# Side-chain substitutions in a minibinder against a Stenotrophomonas GNAT family N-acetyltransferase

Target N-acetyltransferase: MHVQVSSRERVAPEHRQQAVDLLRQAFPDMQGEGYAIPGPVALVLAMECDQVVAHLALYERNVLLDGEPERIGLIGGVVVRADVRRQGVASRLIEAAHAELRQRGIDFAVLFALDHRHYASAGYVPMQNETCFIEDGHARRFVYRGGMVAMLGARRWTTAVLDLQGETV

Starting 76-residue minibinder: MKYRYNRKYFKVSSQGFDDKESLKELMREYKALFLEDVAAGKEENAENALSMLLVLAEIFEKVFPEDPEFLEEILS

This is the structural model for those sequences.
């Protein structure tokens, strides 16, 4: 098994379809391919025998941290095929995503999880700030209970308000 | 009701929810957050916490259908 990081456009069509199939199985209410807008800058895929066995969508987003512009990473669509679960595959995808974000000079990664405990070993802690985001064209603002942040470098997460300037992922 | 859940907030997978007691503990956590938000008058926070609880309840029903009494308890 190996992990690859590629822009969506450079992923082979058959592998993109396999990733979408995994996503639809894991997220049955998903519309279309399930990616947020603006779309991911890369897909992080685990490959085994020329098959996609796990997926992570990596986004760069121009956000406001207490009104100040900053580019952060967003992670979404994390899914592992049932037969390779509990083998550290998700952790490997997240490590590759964090390496890519660090290479891009990004200090923070954010995700939205039902189970915060899944991401603690990767350095994620629950966000205590309010999050502004768009839902069906409407602005929303509250402390997002599933929102988590990882500090990829030395900077600390001190914002009171995170404005995603778009949808969650 | 005053509080409306919205599954669209959560692009969530049922993966990693194969330990019944662990999932119950997480659901109790979101129930407590919901109740806290209601008591504080934080309407949108309460809606978000309830939405997370209800998505977890759907997962619980699918993965642990043998324990419907817990679902009745937690959603009461």
């Amino acid at each position: 098994m190996h992990v690859q990081v590629s822009s969506r456009e450079r992923v082979a069509p058959e592998h993109r379809q396999q990733a979408v199939d995994l996503l639809r199985q894991a997220f049955p209410d998903m519309q279309g391919e399930g990616y947020a807008i603006p779309g991911p800058v890369a897909l992080v895929l685990a490959m085994e025998c020329d098959q996609v066995v796990a997926h992570l969508a990596l986004y760069e987003r121009n956000v406001l941290l207490d009104g100040e512009p900053e580019r952060i990473g967003l992670i979404g669509g994390v899914v592992v095929r049932a037969d390779v679960r509990r083998q550290g595959v998700a952790s490997r995808l997240i490590e590759a995503a964090h390496a890519e974000l660090r290479q891009r000079g990004i200090d923070f990664a954010v995700l939205f999880a039902l189970d915060h405990r899944h991401y603690a070993s990767a350095g994620y802690v629950p966000m205590q700030n309010e999050t502004c985001f768009i839902e069906d064209g409407h602005a929303r603002r509250f402390v997002y209970r599933g929102g988590m942040v990882a500090m990829l470098g030395a900077r600390r997460w001190t914002t009171a308000v995170l404005d995603l300037q778009g949808e969650t992922v | 009701m005053k509080y409306r859940y919205n599954r669209k907030y959560f692009k969530v997978s049922s993966q990693g929810f194969d330990d019944k007691e662990s999932l119950k503990e997480l659901m109790r956590e979101y129930k407590a957050l919901f109740l806290e938000d209601v008591a504080a008058g934080k309407e949108e926070n309460a809606e978000n916490a309830l939405s997370m609880l209800l998505v977890l309840a759907e997962i619980f029903e699918k993965v642990f259908p043998e324990d419907p009494e817990f679902l009745e308890e937690i959603l009461s």

The site on the target included a stretch from Ala113 to Tyr119 and a strand and loop from Arg140 to Gly146. The binder faced it with a long loop and two helices. All structures and binding outcomes described here were computed, and none was measured in an assay.

## Arg4 to Gln

The first candidate replaced binder Arg4, a loop residue with no persistent target contact. Taken on its own, the substitution was predicted to be binding-neutral. Gln4 made no persistent contact either, which probably explains why the lost charge mattered little. The starting design remained the running best.

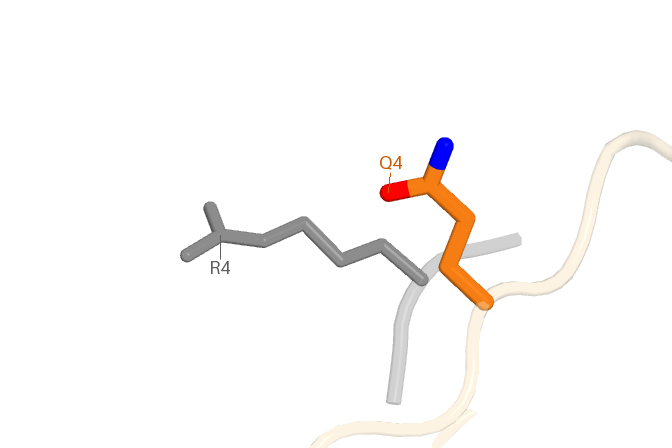
Arg4 to Gln, with the old side chain gray and the new one orange; target residues, blue in the close-ups, are too distant to be drawn here. Here and below, any dashes link polar atoms that lie close in one sampled model; a bond that most other predictions lack is treated as absent in the text.

## Asp18 to Pro and Met52 to Arg

Binder Asp18, in the loop, formed a salt bridge with target Arg86, and Met52, in the second helix, lay against target Leu114 and Arg145. The double variant was predicted to perform far worse than the running best and was dropped.

No reliable binding arrangement emerged. Proline cannot form the salt bridge, and arginine would bring positive charge beside target Arg145, so either change could have been responsible.

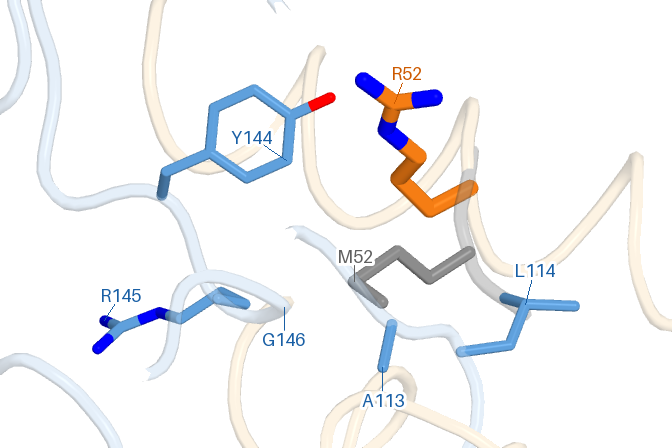
Met52 to Arg, overlaid on the earlier pose, with target Leu114, Tyr144 and Arg145.

## Phe17 to Leu and Asn45 to Asp

Binder Phe17, in the loop, rested on target Leu114 and Asp115. Asn45, in the second helix, touched target Val143 and hydrogen-bonded to its backbone. Together, the substitutions severely compromised predicted affinity, and neither was kept.

The binder could not be placed with confidence. Leucine offers less surface than phenylalanine, and aspartate lacks asparagine's hydrogen-bond donor, but the two effects were not separated.

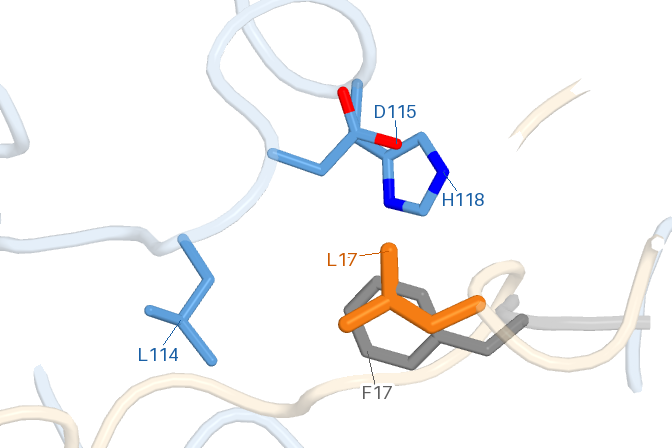
Phe17 to Leu, with target Leu114, Asp115 and His118.

## Asn6 to Gly and Phe17 to Tyr

Binder Asn6, in the loop, only grazed target Glu135, while Phe17 lay on target Leu114 and Asp115. Set against the running best, this variant was a much weaker binder in the prediction and was discarded.

Its position on the target was uncertain. Glycine may have loosened the loop, or the tyrosine hydroxyl may have fitted poorly.

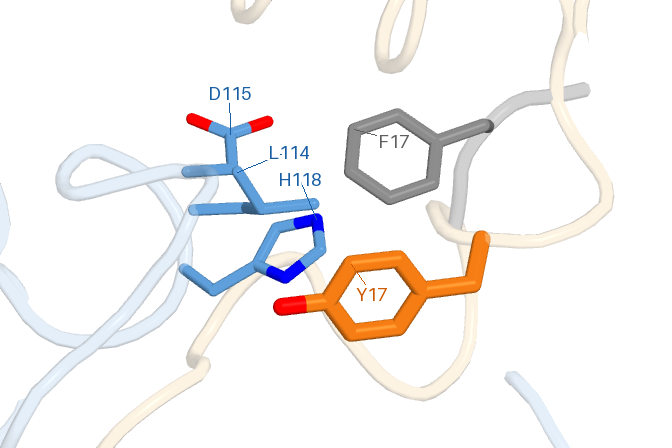
Phe17 to Tyr, overlaid on the earlier pose, with target Leu114, Asp115 and His118.

## Asn48 to Leu

Binder Asn48, in the second helix, contacted target Phe142 and Arg145 and hydrogen-bonded to the Arg145 backbone. Carrying leucine here, the modelled complex appeared less stable than the running best, so asparagine stayed.

Leu48 packed against target Phe142 and Tyr144 but could not supply the hydrogen bond. Binder Tyr9, Val12 and Glu44 also lost packing against target Arg140, Leu114 and Phe142, respectively. The nonpolar side chain seems to have disturbed the fit beyond its own position.

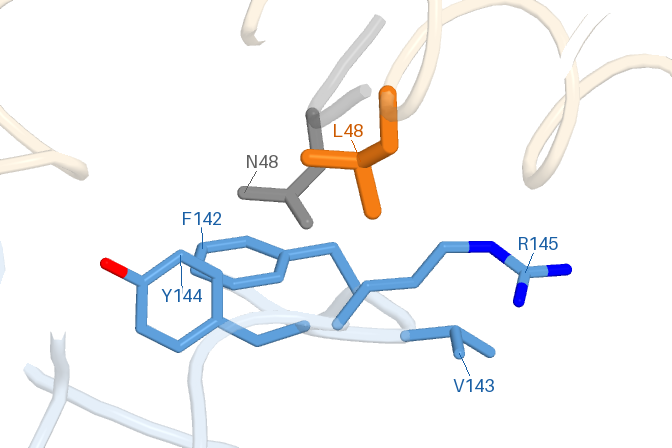
Asn48 to Leu, with target Phe142, Tyr144 and Arg145.

## Tyr5 to Lys and Asn45 to Gln

Binder Tyr5, in the loop, had no lasting target contact, while Asn45 hydrogen-bonded to the backbone of target Val143. Taken together, the substitutions were predicted to favor binding, and the candidate became the running best.

Lys5 likewise made no lasting contact. Gln45 kept the hydrogen bond and packed against target Phe142 as well as Val143. Binder Lys11 gained contact with target Phe27, and binder Glu36 a salt bridge with target Arg145, although binder Tyr9 lost its packing on target Arg140. The longer amide is a plausible cause, but neither substitution was tested alone.

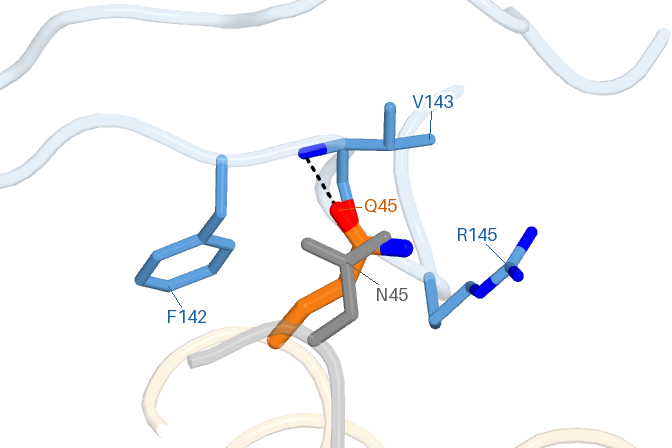
Asn45 to Gln, with target Phe142, Val143 and Arg145.

## Ser22 to Ala and Tyr30 to Arg

Both binder positions lay in the first helix. Ser22 hydrogen-bonded to target Arg117, and Tyr30 to the backbone of target Ala113 and Leu114, while also touching Arg145. The variant was predicted to perform on par with the running best and was not adopted.

Ala22 only brushed target Arg117. Arg30 hydrogen-bonded to target His116, which binder Glu29 no longer did, and binder Phe17 gained contact with target His118. Gains and losses may have cancelled.

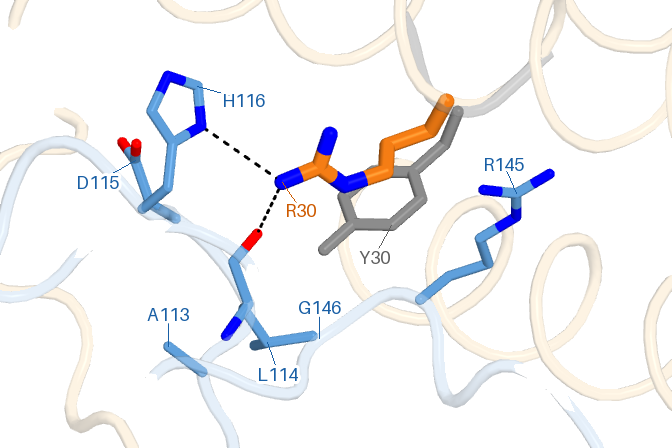
Tyr30 to Arg, with target Ala113, Leu114, His116 and Arg145.

## Glu29 to Pro

Binder Glu29, in the first helix, hydrogen-bonded to target His116. Introducing proline sharply reduced the computed affinity, and the running best was unchanged.

No dependable model of the complex resulted. The preceding candidate had lost the same hydrogen bond without a net penalty, so proline's tendency to break helices is the likelier explanation.

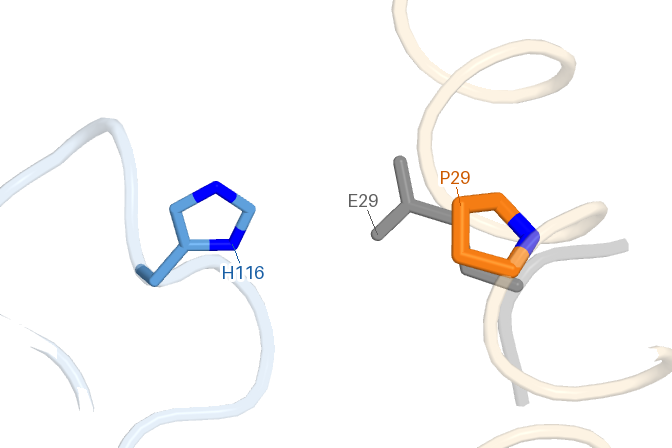
Glu29 to Pro, with target His116.

## Leu26 to Asp

Binder Leu26, in the first helix, sat against target Asp115. The aspartate variant was predicted to be a far weaker binder than the running best and was set aside.

It found no convincing placement. The substitution probably removed useful nonpolar packing and brought two negative charges together.

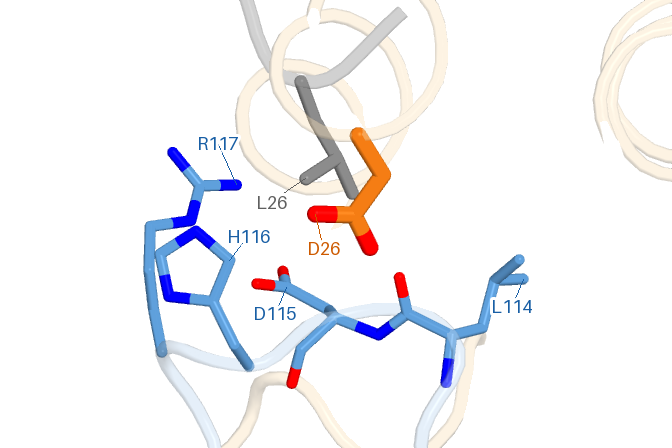
Leu26 to Asp, overlaid on the earlier pose, with target Leu114, Asp115 and Arg117.

## Val12 to Ile

Binder Val12, in the loop, touched target Leu114. With isoleucine, the modelled complex appeared about as stable as the running best, and valine was retained.

Ile12 reached target Phe112 and Ala113 as well as Leu114, while binder Lys11 and Phe17 gained contacts with target Val169 and His118, respectively. The extra carbon seemed to be tolerated, but the added contacts brought no clear predicted benefit.

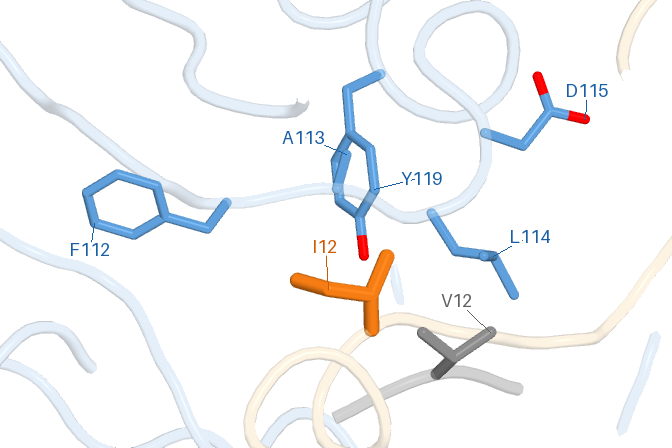
Val12 to Ile, with the old binder overlaid on the new pose, beside target Phe112, Ala113 and Leu114.

## Asp37 to Glu

Binder Asp37, in the first helix, formed a salt bridge with target Arg145. On its own, the change to glutamate was predicted to disfavor binding strongly, and it was not carried forward.

No confident arrangement was obtained, although the charge was preserved. The salt bridge may depend on aspartate's shorter reach, but the contacts do not explain so large an effect.

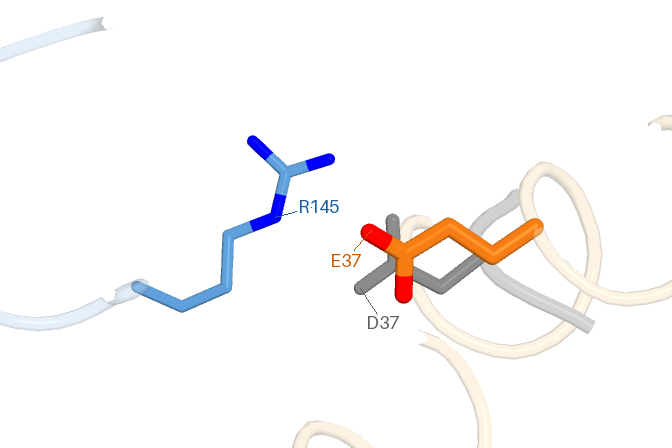
Asp37 to Glu, overlaid on the earlier pose, with target Arg145.

## Ser14 to Glu

Binder Ser14, in the loop, made no consistent target contact. The glutamate variant was predicted to perform better than the running best and replaced it.

Glu14 packed against target Val80. Its longer side chain may have reached surface that serine could not, and no salt bridge was seen.

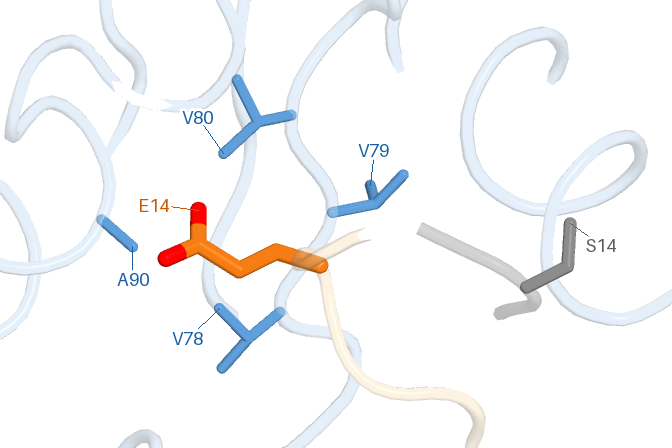
Ser14 to Glu, with the old binder overlaid on the new pose, beside target Val78, Val79 and Val80.

## Ser22 to Glu

Binder Ser22 hydrogen-bonded to target Arg117 through both backbone and side chain. Glutamate at this position greatly compromised predicted affinity, so serine was kept.

The binder had no well-defined position, despite the chance of pairing with the arginine. Since alanine had been tolerated alongside Tyr30 to Arg, the problem was probably bulk, or negative charge near target Asp115.

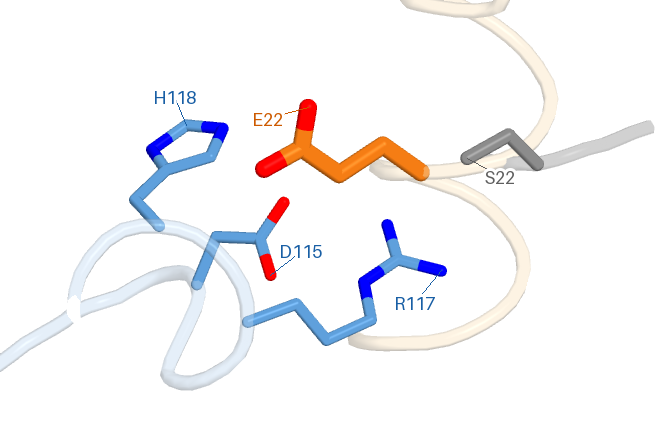
Ser22 to Glu, overlaid on the earlier pose, with target Asp115, Arg117 and His118.

## Tyr30 to Trp

Binder Tyr30 hydrogen-bonded to the backbone of target Ala113 and Leu114. Set against the running best, the tryptophan variant was a stronger predicted binder and took its place.

Trp30 kept the bond to target Leu114 and packed against Leu114, Arg145 and Gly146. The binder shifted on the target, and its Asn48 lost the hydrogen bond to the target Arg145 backbone. The indole probably compensated by offering both a donor and a broad ring, whereas arginine here had bonded to target His116 instead.

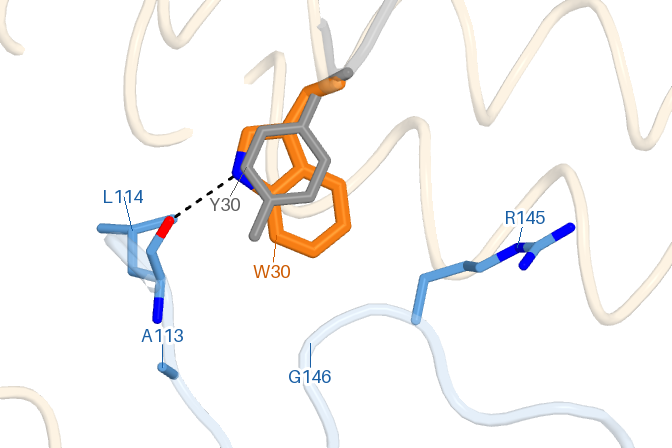
Tyr30 to Trp, with target Ala113, Leu114, Arg145 and Gly146.

## Phe17 to Gln and Leu26 to Phe

By now binder Phe17 only grazed target Asp115, while Leu26 still packed against it. Carrying both substitutions, the modelled complex appeared far less stable than the running best, and both were dropped.

No trustworthy placement was found. Phenylalanine may have crowded position 26, or glutamine may have removed nonpolar support from the loop.

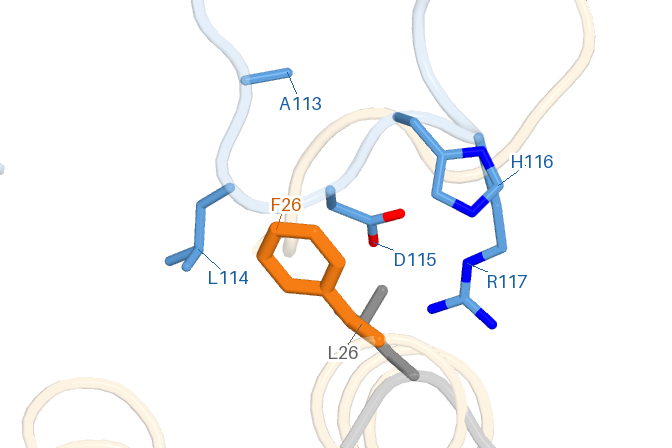
Leu26 to Phe, overlaid on the earlier pose, with target Leu114, Asp115 and Arg117.

## The final design and what the target favors

The best design carried Tyr5 to Lys, Ser14 to Glu, Tyr30 to Trp and Asn45 to Gln. It was predicted to bind far better than the starting design, with a confidently modelled interface, although Glu14 no longer showed its contact with target Val80.

Final sequence: MKYRKNRKYFKVSEQGFDDKESLKELMREWKALFLEDVAAGKEEQAENALSMLLVLAEIFEKVFPEDPEFLEEILS

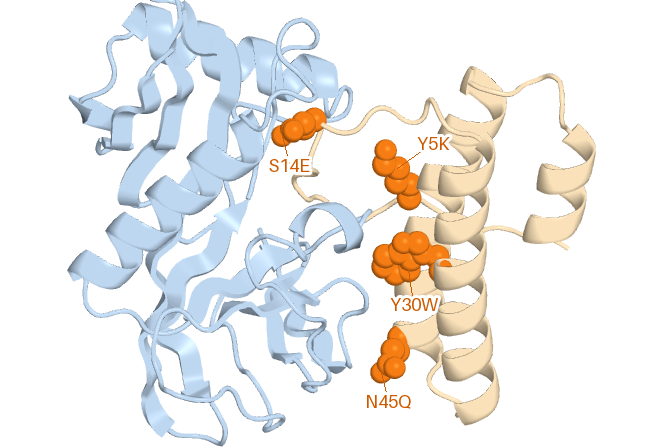
The final complex, with the target pale blue, the binder pale orange and the side chains that differ from the start as orange spheres.

The predictions favored nonpolar cover for target Leu114, supplied by binder Met52, Val55, Leu56 and Trp30, whose ring also donated a backbone hydrogen bond. Target Arg145 was met by packing from binder Trp30 and Leu33 and by salt bridges from Glu36 and Asp37. Along target Phe142 to Tyr144, the favored binder residues were amides, Gln45 and Asn48. Binder Ser22, Leu26 and Glu29 faced target Arg117, Asp115 and His116, respectively, with a small residue preferred at 22 and leucine at 26. Binder Asp18 and Glu44 paired with target Arg86 and Arg140, and the binder loop added packing on target Phe27 and Tyr119.

The predictions argued against proline at binder position 29, acidic residues at 22 or 26, leucine at 48 and even glutamate at 37. Replacing binder Phe17, Asp18 or Met52 also warrants caution, although those changes were only tested in pairs.